# Nanobody variants against a Geodermatophilaceae anti-sigma factor antagonist

The starting design was a 126-residue nanobody (VHH) that sat across a strand and a neighboring helix of its target, an anti-sigma factor antagonist from Geodermatophilaceae. All structures and binding effects described here were computed, and none was tested by experiment.

Target sequence: MLFAVARGAVNGLPVLRVRGELDLSTVPLLAAYVDDALAPGPRSLVIDLTDTAFLDSSGARHLVHTAKRAAEAGTALQVVCPRGNVPVRLIIDLLELQRLVPVVESATLTDGEVGS

Starting nanobody: QVQLVESGGGLVQPGGSLRLSCAASGFDFDSSPMNWVRQPPGKGLEWVSGIVGRGGYKTYADSVEGRFTIIRDNDKKMVYLQMTSLKTEDTAVYYCAKDDEVIVGKSGYAGPFDSEGQGTQVTVSS

Here is the predicted structure of the unmutated complex.
């Protein structure tokens, strides 16, 4: 299966779209995209798993690491996994990933702006 | 008004080396993945190599892995393709291409690109 990461933006905010299987062998590509996306210090970042076919424990650990990196950088992270992506949703639920990573069903692009 | 200008092509003997350059302007180069693709005589485009925006991940077609190196210089807005151990089958017009996607296992794939330059000719012949 082909694995791909695509860079996009919604309302000027960076979005990384992940297709294929996110596992030990494919994590390095996503990690490089995350490094690039965090480098300019954006206020938010979306990692979109809508078209992700599979997620294993290595992929999940990387998402946890990414959440820690984003928090340290002051970047609000959202990991999008729609309810319709059953295979990935089951792994997220099994690993209780939402305890460590902000997993949402759809991106909230204006969320989190609270007074200055 | 994305502009991509390739250079550095030429005539070289088998086993030789050549470095292609691509000057980029008109877009956010530092965050943009870049690719090299080629069109051999009488054939369609084939993907050669890709690099993420900050250079942390590089990928190569099976036919060139170990012989070609993709390099970027974000300060100069340049992408390079360092080619070594050249073979006659490497003869092609080489294009620098902008695309927001990088694919693992992309052998023989010539996907749609956001933009591509005019190309530079590489000829490997005895």
């Amino acid at each position: 299966m082909l694995f791909a990461v695509a860079r996009g933006a919604v309302n000027g905010l960076p979005v990384l779209r992940v297709r294929g299987e996110l596992d030990l062998s494919t994590v390095p590509l996503l990690a490089a995209y995350v490094d690039d996306a965090l480098a300019p210090g954006p206020r938010s970042l979306v990692i979109d798993l809508t078209d992700t076919a599979f997620l294993d424990s290595s992929g999940a650990r990387h998402l946890v690491h990414t959440a820690k990196r984003a928090a340290e950088a002051g970047t609000a992270l959202q990991v999008v996994c729609p309810r319709g992506n059953v295979p990935v949703r089951l792994i997220i639920d099994l690993l209780e990933l939402q305890r460590l990573v902000p997993v949402v069903e759809s991106a909230t692009l204006t969320d989190g702006e609270v007074g200055s | 008004q994305v502009q991509l200008v390739e250079s550095g092509g030429g005539l070289v003997q088998p086993g030789g080396s050549l470095r292609l350059s691509c000057a980029a302007s008109g877009f956010d180069f530092d965050s943009s993945p870049m690719n090299w693709v080629r069109q051999p005589p009488g054939k369609g485009l084939e993907w050669v190599s890709g690099i993420v925006g900050r250079g942390g991940y590089k990928t190569y077609a099976d036919s060139v892995e170990g012989r070609f190196t993709i390099i970027r210089d974000n300060d100069k807005k340049m992408v390079y393709l360092q080619m070594t151990s050249l073979k006659t089958e490497d003869t092609a017009v080489y294009y620098c291409a902008k695309d927001d996607e990088v694919i693992v296992g992309k052998s023989g794939y010539a996907g749609p690109f956001d933009s591509e330059g005019q190309g530079t000719q590489v000829t490997v012949s005895s």

Residues are numbered sequentially along each chain, without an antibody numbering scheme. The nanobody's CDR3 loop ran alongside the target's N-terminal strand, with D100, V102 and V104 making backbone-to-backbone hydrogen bonds to target R7, V5 and F3, respectively. Salt bridges linked binder D100 to target R7 and binder E101 to target R19. CDR2, from V52 to Y57, lay against the target helix carrying P28, L29, A32, Y33 and D36. From CDR1, S31 and P33 reached target R7 and Y33.

Each round mutated the current lead, meaning the best design up to that point, and was judged against it. All mutations were in the nanobody.

## Round 1: D100E

D100E lengthened an acidic CDR3 side chain by one methylene. D100 had paired backbones with target R7, packed against it and formed a salt bridge with it, while also making a backbone hydrogen bond to target Y33.

Predicted affinity was essentially unchanged, and the starting design remained the current lead. The variant could not be placed reliably on the target. Keeping the negative charge may have been enough, but whether the salt bridge survived was unknown.

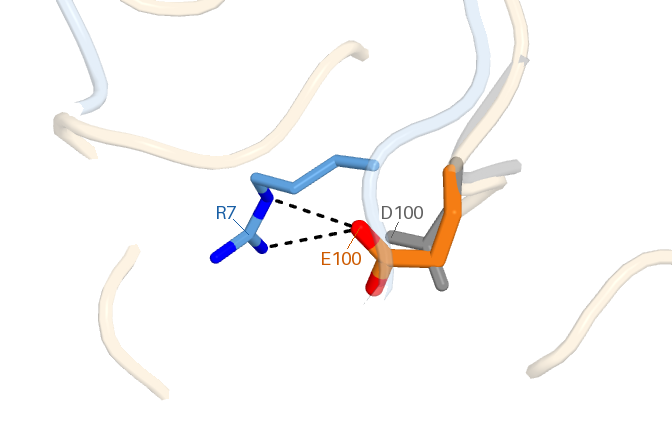
D100E beside target R7, with the old side chain in gray, the new one in orange and the target in blue. Only one of the repeated predictions is pictured each time, with dashes for its possible hydrogen bonds; the description keeps to bonds found in a majority of the models.

## Round 2: S31F and E101S

S31F put an aromatic ring on a CDR1 residue whose backbone hydrogen-bonded to target R7. E101S shortened and neutralized the CDR3 residue that lay against target A4 and A6 and paired with R19.

The variant was a poorer predicted binder and was dropped. Its binding mode was uncertain. Serine cannot form a salt bridge, which offered one explanation, though the added bulk at position 31 could also have contributed.

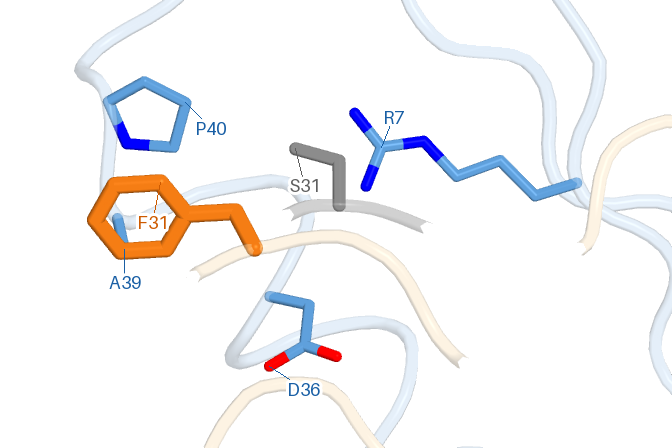
S31F with target R7, D36, A39 and P40.

## Round 3: S31F and G105A

S31F, at the backbone contact with target R7, was next combined with G105A, which added a methyl group to a CDR3 glycine that only grazed target L2.

Predicted affinity decreased, so neither mutation was kept. No dependable pose emerged. A second loss involving S31F cast suspicion on the phenylalanine, but alanine might also have restricted the shape of CDR3.

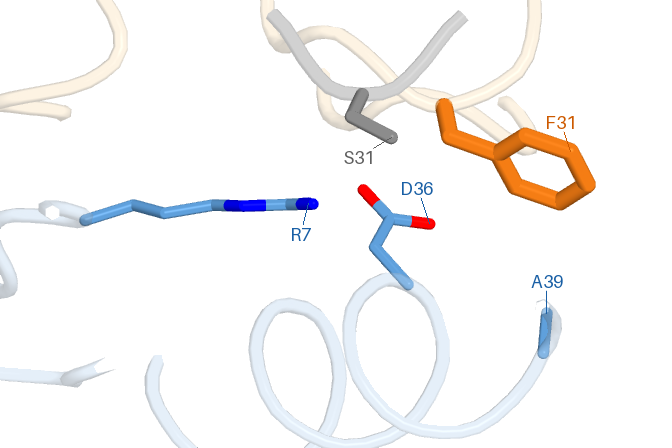
S31F near target R7, D36 and A39.

## Round 4: V102A and I103L

V102A trimmed a side chain that rested on target L29 and Y33, at a position whose backbone bonded to V5 and Y33. I103L moved the branch point of the next side chain, which touched target L2 and A4.

This pair was inferior by the score and was set aside. Its contacts could not be assigned with confidence. Alanine would probably cover less of the hydrophobic surface, and both mutations removed the β-branching that favors an extended strand.

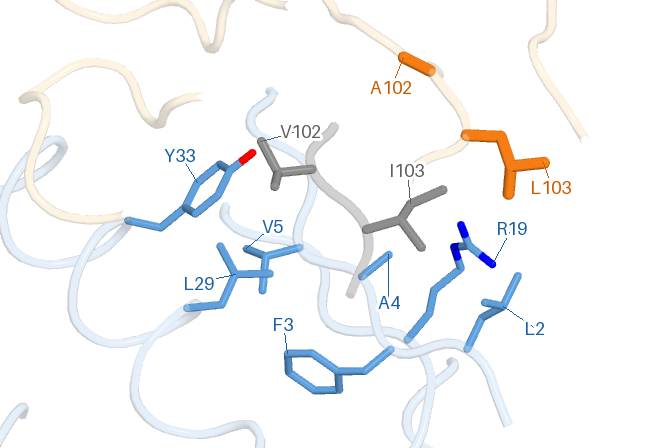
V102A and I103L overlaid on the earlier design's pose, with target residues including L2, A4, L29 and Y33.

## Round 5: G56E

G56E introduced an acidic side chain into CDR2, where the glycine had made only glancing contact with target A32.

The mutation was expected to reduce affinity, and G56 stayed. With no trustworthy pose, the contacts gave no explanation. The loop may have needed glycine's backbone freedom, or the new charge may have been unwelcome near a target helix bearing D35 and D36.

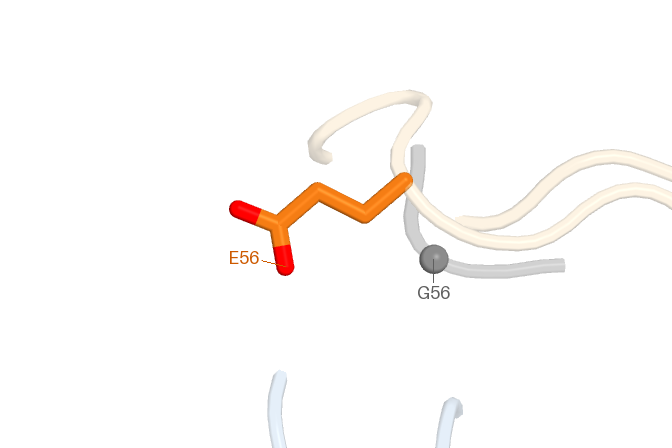
G56E, with no target residue near enough to be drawn.

## Round 6: G53W and Y57L

G53W placed a large ring system on a glycine whose backbone hydrogen-bonded to target D36. Y57L exchanged the ring lying on target P28 and L29 for a smaller aliphatic group.

Together they made a poorer predicted binder, which was discarded. The model did not settle on a clear placement. Crowding beside the helix and loss of the tyrosine's flat packing surface were both plausible causes.

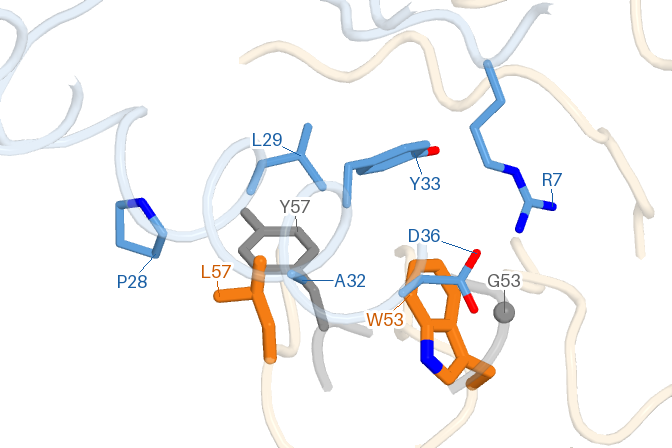
Y57L and G53W with target residues including P28, L29, A32 and D36.

## Round 7: P33L and E101R

P33L replaced the rigid CDR1 proline that rested against target Y33. E101R reversed the charge of the residue that contacted target A4 and A6 and formed the salt bridge with R19.

Predicted affinity fell, leaving the current lead in place. The new interface was too uncertain to read. An arginine would be expected to repel target R19, although a change in CDR1 shape could not be excluded.

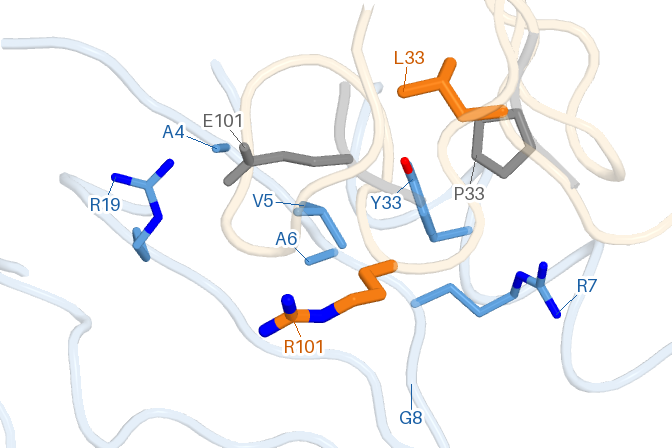
E101R and P33L superimposed on the earlier design's pose, with target residues including A4, A6, R19 and Y33.

## Round 8: G53Y

G53Y alone added an aromatic side chain at the CDR2 backbone contact with target D36.

By the score, the variant was inferior, and glycine was retained. It had no reliable pose. Read alongside round 6, the result suggested that a large ring did not fit where the loop's backbone approached the helix.

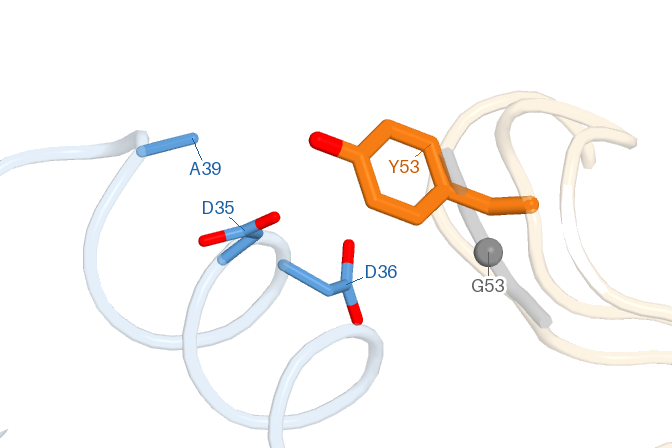
G53Y with target D35, D36 and A39.

## Round 9: S31W and V104F

S31W and V104F introduced rings in two loops. S31 had bonded to target R7 through its backbone, while V104 had paired backbones with target F3 and packed against F3 and L29.

The combination was expected to reduce affinity and went no further. How it sat on the target was unresolved. Either ring might have been too bulky, so the round gave no separate verdict on phenylalanine at position 104.

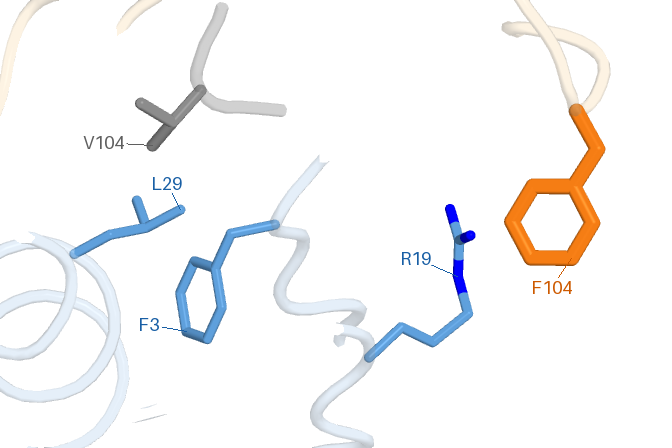
V104F laid onto the earlier design's pose, with target F3, R19 and L29.

## Round 10: S31W and R54K

S31W, beside target R7, was paired with R54K, which preserved a positive charge in CDR2. R54 had made a backbone hydrogen bond to target D36 and leaned on D36 and A39.

Predicted affinity decreased, and the starting design was still the current lead. New contacts could not be established. Every variant with a ring at position 31 had fared worse, which was consistent with limited room there, but each had carried a second mutation.

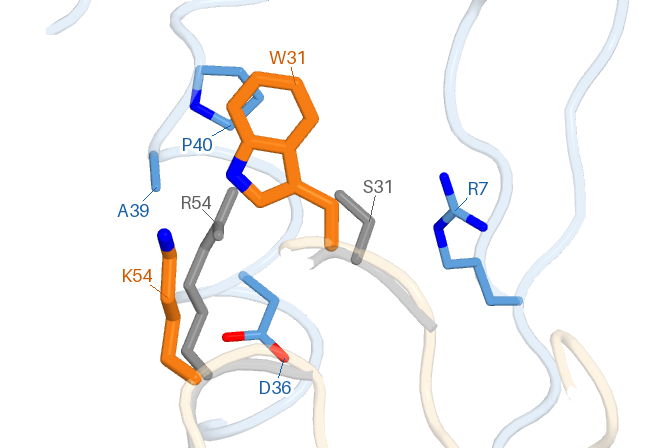
S31W and R54K with target R7, D36, A39 and P40.

## Round 11: G55S and I103T

G55S added a small hydroxyl-bearing side chain at a CDR2 position with no consistent target contact. I103T put a smaller, more polar residue, still β-branched, where isoleucine had touched target L2 and A4.

This variant was a better predicted binder and became the current lead, with both mutations carried forward. S55 packed against target A32, hydrogen-bonded to its backbone, and used its own backbone to bond to target D36. T103 kept the contacts with L2 and A4. Elsewhere, binder S31 gained a side-chain hydrogen bond to target R7 and binder P33 came to rest against that arginine, while binder R54 stopped packing against target D36.

Better anchoring of CDR2 on the helix was a likely reason for the gain, though the two mutations were not separated.

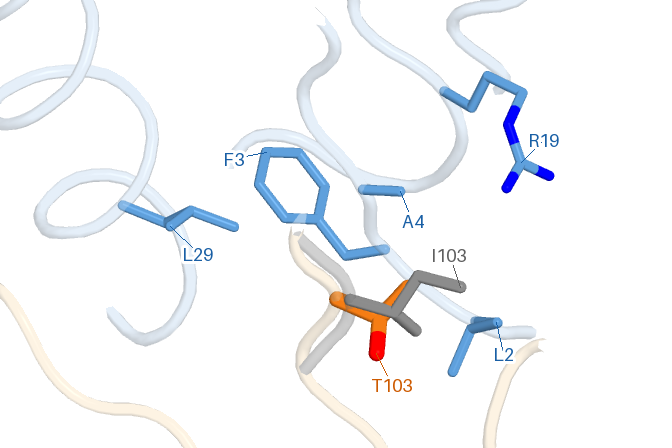
I103T with target L2, F3, A4, R19 and L29.

## Round 12: S32E and R54Y

S32E put a longer, acidic side chain in place of a serine that hydrogen-bonded to target R7 in the current lead. R54Y swapped a flexible cation for a neutral ring at a backbone contact with target D36.

Predicted affinity decreased sharply, and both mutations were rejected. No convincing pose was found. Glutamate may have crowded the region around R7 despite its complementary charge, or the loss of positive charge near D36 may have been costly.

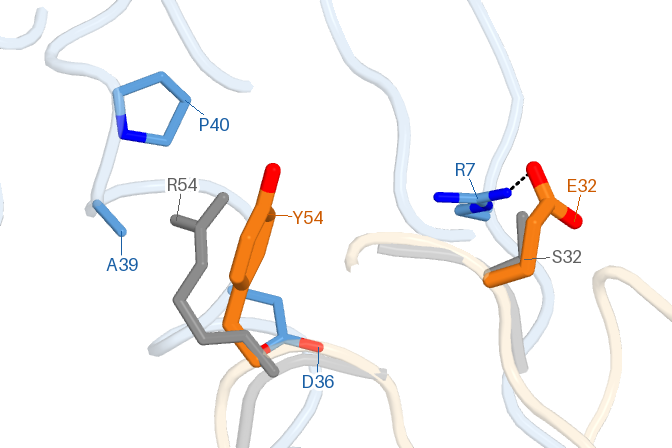
R54Y and S32E with target R7, D36, A39 and P40.

## Round 13: S32A

S32A removed the hydroxyl through which binder S32 bonded to target R7.

The variant was about level with the current lead by the score and was not adopted. Alanine only brushed R7. The hydrogen bond therefore appeared to contribute little, perhaps because binder S31 and D100 already held that arginine. Its loss alone was unlikely to explain round 12.

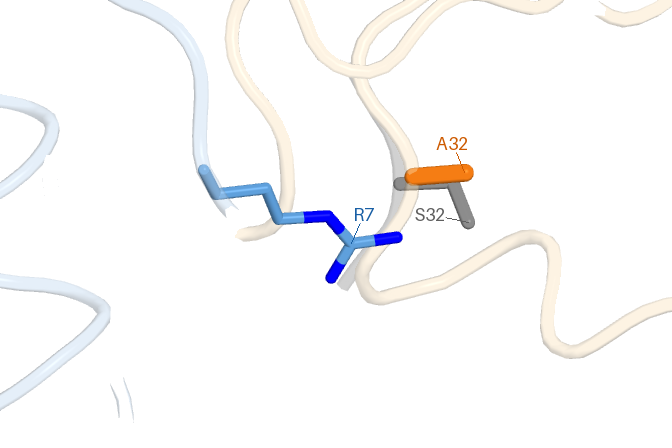
S32A beside target R7.

## Round 14: V104M

V104M put a longer, flexible hydrophobic side chain in CDR3. In the current lead, V104 paired backbones with target F3 and packed against L29.

Predicted affinity increased, and the methionine variant took over as the current lead. M104 preserved the backbone bond and packed against target F3, T26 and L29. Its reach probably let it fill the space between strand and helix more completely than valine could.

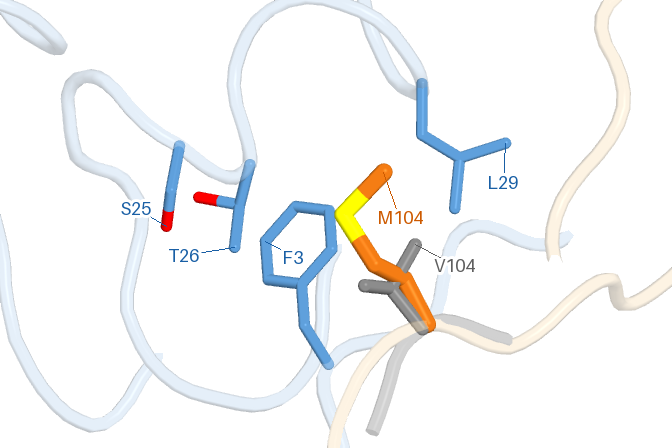
V104M with target F3, S25, T26 and L29.

## Round 15: S31Y and M104V

S31Y replaced a serine that bonded to target R7 through both backbone and side chain. M104V restored valine where methionine had contacted target F3, T26 and L29.

The result was a far poorer predicted binder, so S31 and M104 stayed. Y31 retained only the backbone bond to R7. V104 kept its backbone pairing and touched F3 and L29 but no longer reached T26. Round 14 implied that the reversion explained part of the drop, and losing the serine's hydrogen bond may have added to it.

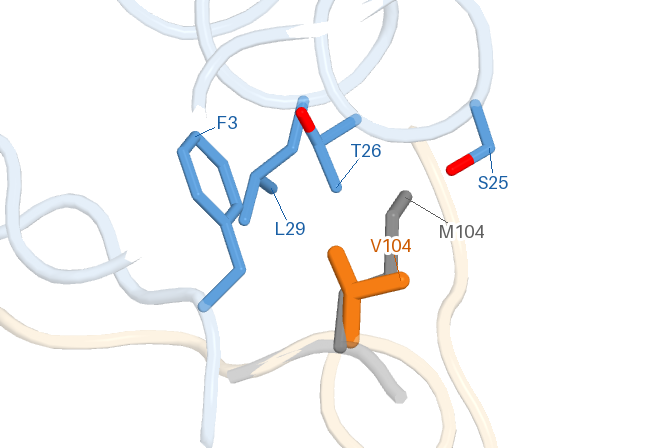
M104V with target F3, S25, T26 and L29.

## Round 16: Y57W

Y57W enlarged the CDR2 aromatic residue that lay across target P28, L29 and A32.

This mutation was expected to reduce affinity greatly and was not kept. Tryptophan touched the same target residues, so the contacts did not account for the loss. Its larger ring may have matched the helix surface less well or strained the loop.

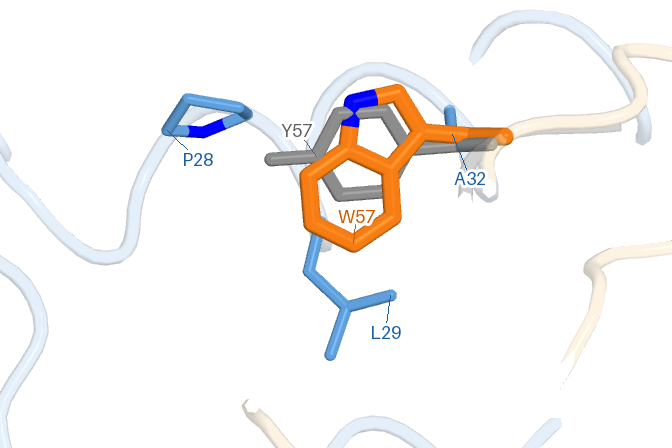
Y57W against target P28, L29 and A32.

## Round 17: V102I and Y109R

V102I added a carbon to the side chain resting on target L29 and Y33, where the backbone bonded to V5 and Y33. Y109R placed a positive charge at a CDR3 position that had no persistent contact with the target.

The variant was far superior by the score and became the current lead. I102 kept all of valine's contacts, and R109 sat near the like charge of target R19. Isoleucine may have packed more snugly, but the contacts did not explain so large a gain, and neighboring positive charges would normally be unfavorable. Neither mutation could be credited alone.

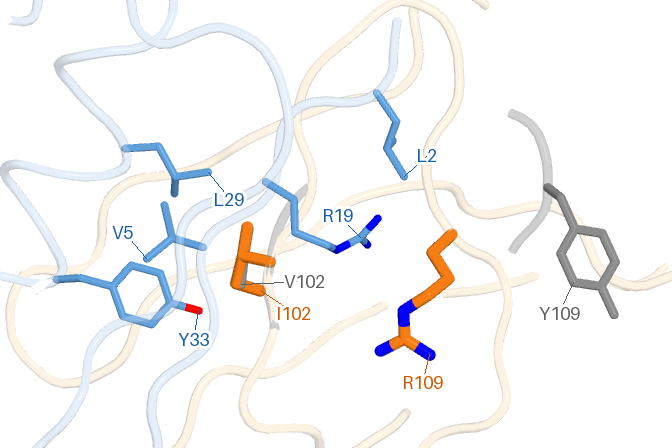
V102I and Y109R with target L2, V5, R19, L29 and Y33.

## Final design: G55S, V102I, I103T, M104 from V104M, and Y109R

The best design overall came from round 17 and included the mutations kept in rounds 11 and 14. It was a far better predicted binder than the start, with a confidently modeled interface in which binder S55 also made a side-chain hydrogen bond to target D36.

Final nanobody: QVQLVESGGGLVQPGGSLRLSCAASGFDFDSSPMNWVRQPPGKGLEWVSGIVGRSGYKTYADSVEGRFTIIRDNDKKMVYLQMTSLKTEDTAVYYCAKDDEITMGKSGRAGPFDSEGQGTQVTVSS

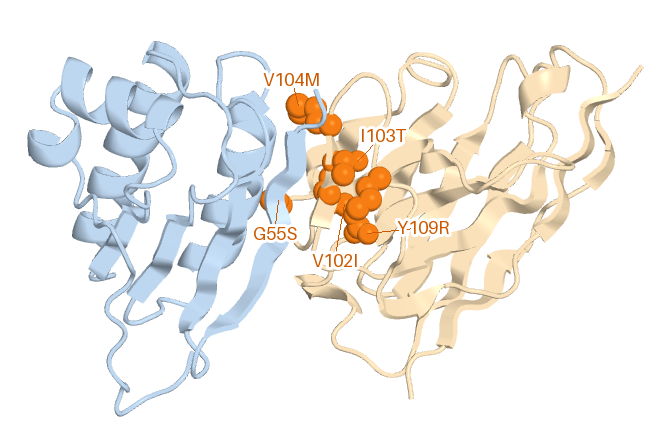
The final complex, with the target in pale blue, the nanobody in pale orange and side chains that differ from the start as orange spheres.

## What this target wants from a binder

The predictions favored a CDR3 that paired its backbone with target F3, V5 and R7 while covering the hydrophobic surface between strand and helix. Methionine at binder position 104 suited target F3, T26 and L29, and the best design had isoleucine at 102 against L29 and Y33, with threonine at 103 over L2 and A4. Acidic residues at binder 100 and 101 complemented target R7 and R19, with either aspartate or glutamate tolerated at 100.

Along the helix, the models favored glycine at binder 53 and 56 and tyrosine at 57, and the best design used a serine at 55 to bond to target A32 and D36. Near target R7, they favored small CDR1 residues: serine at 31, and serine or alanine at 32.

The clearest mutations to avoid were G53Y, G56E and especially Y57W, each of which lowered predicted affinity on its own. Paired mutations gave less direct warnings against aromatic residues at binder 31, loss of the acid at 101, a smaller side chain at 102, and the combination of S32E with R54Y.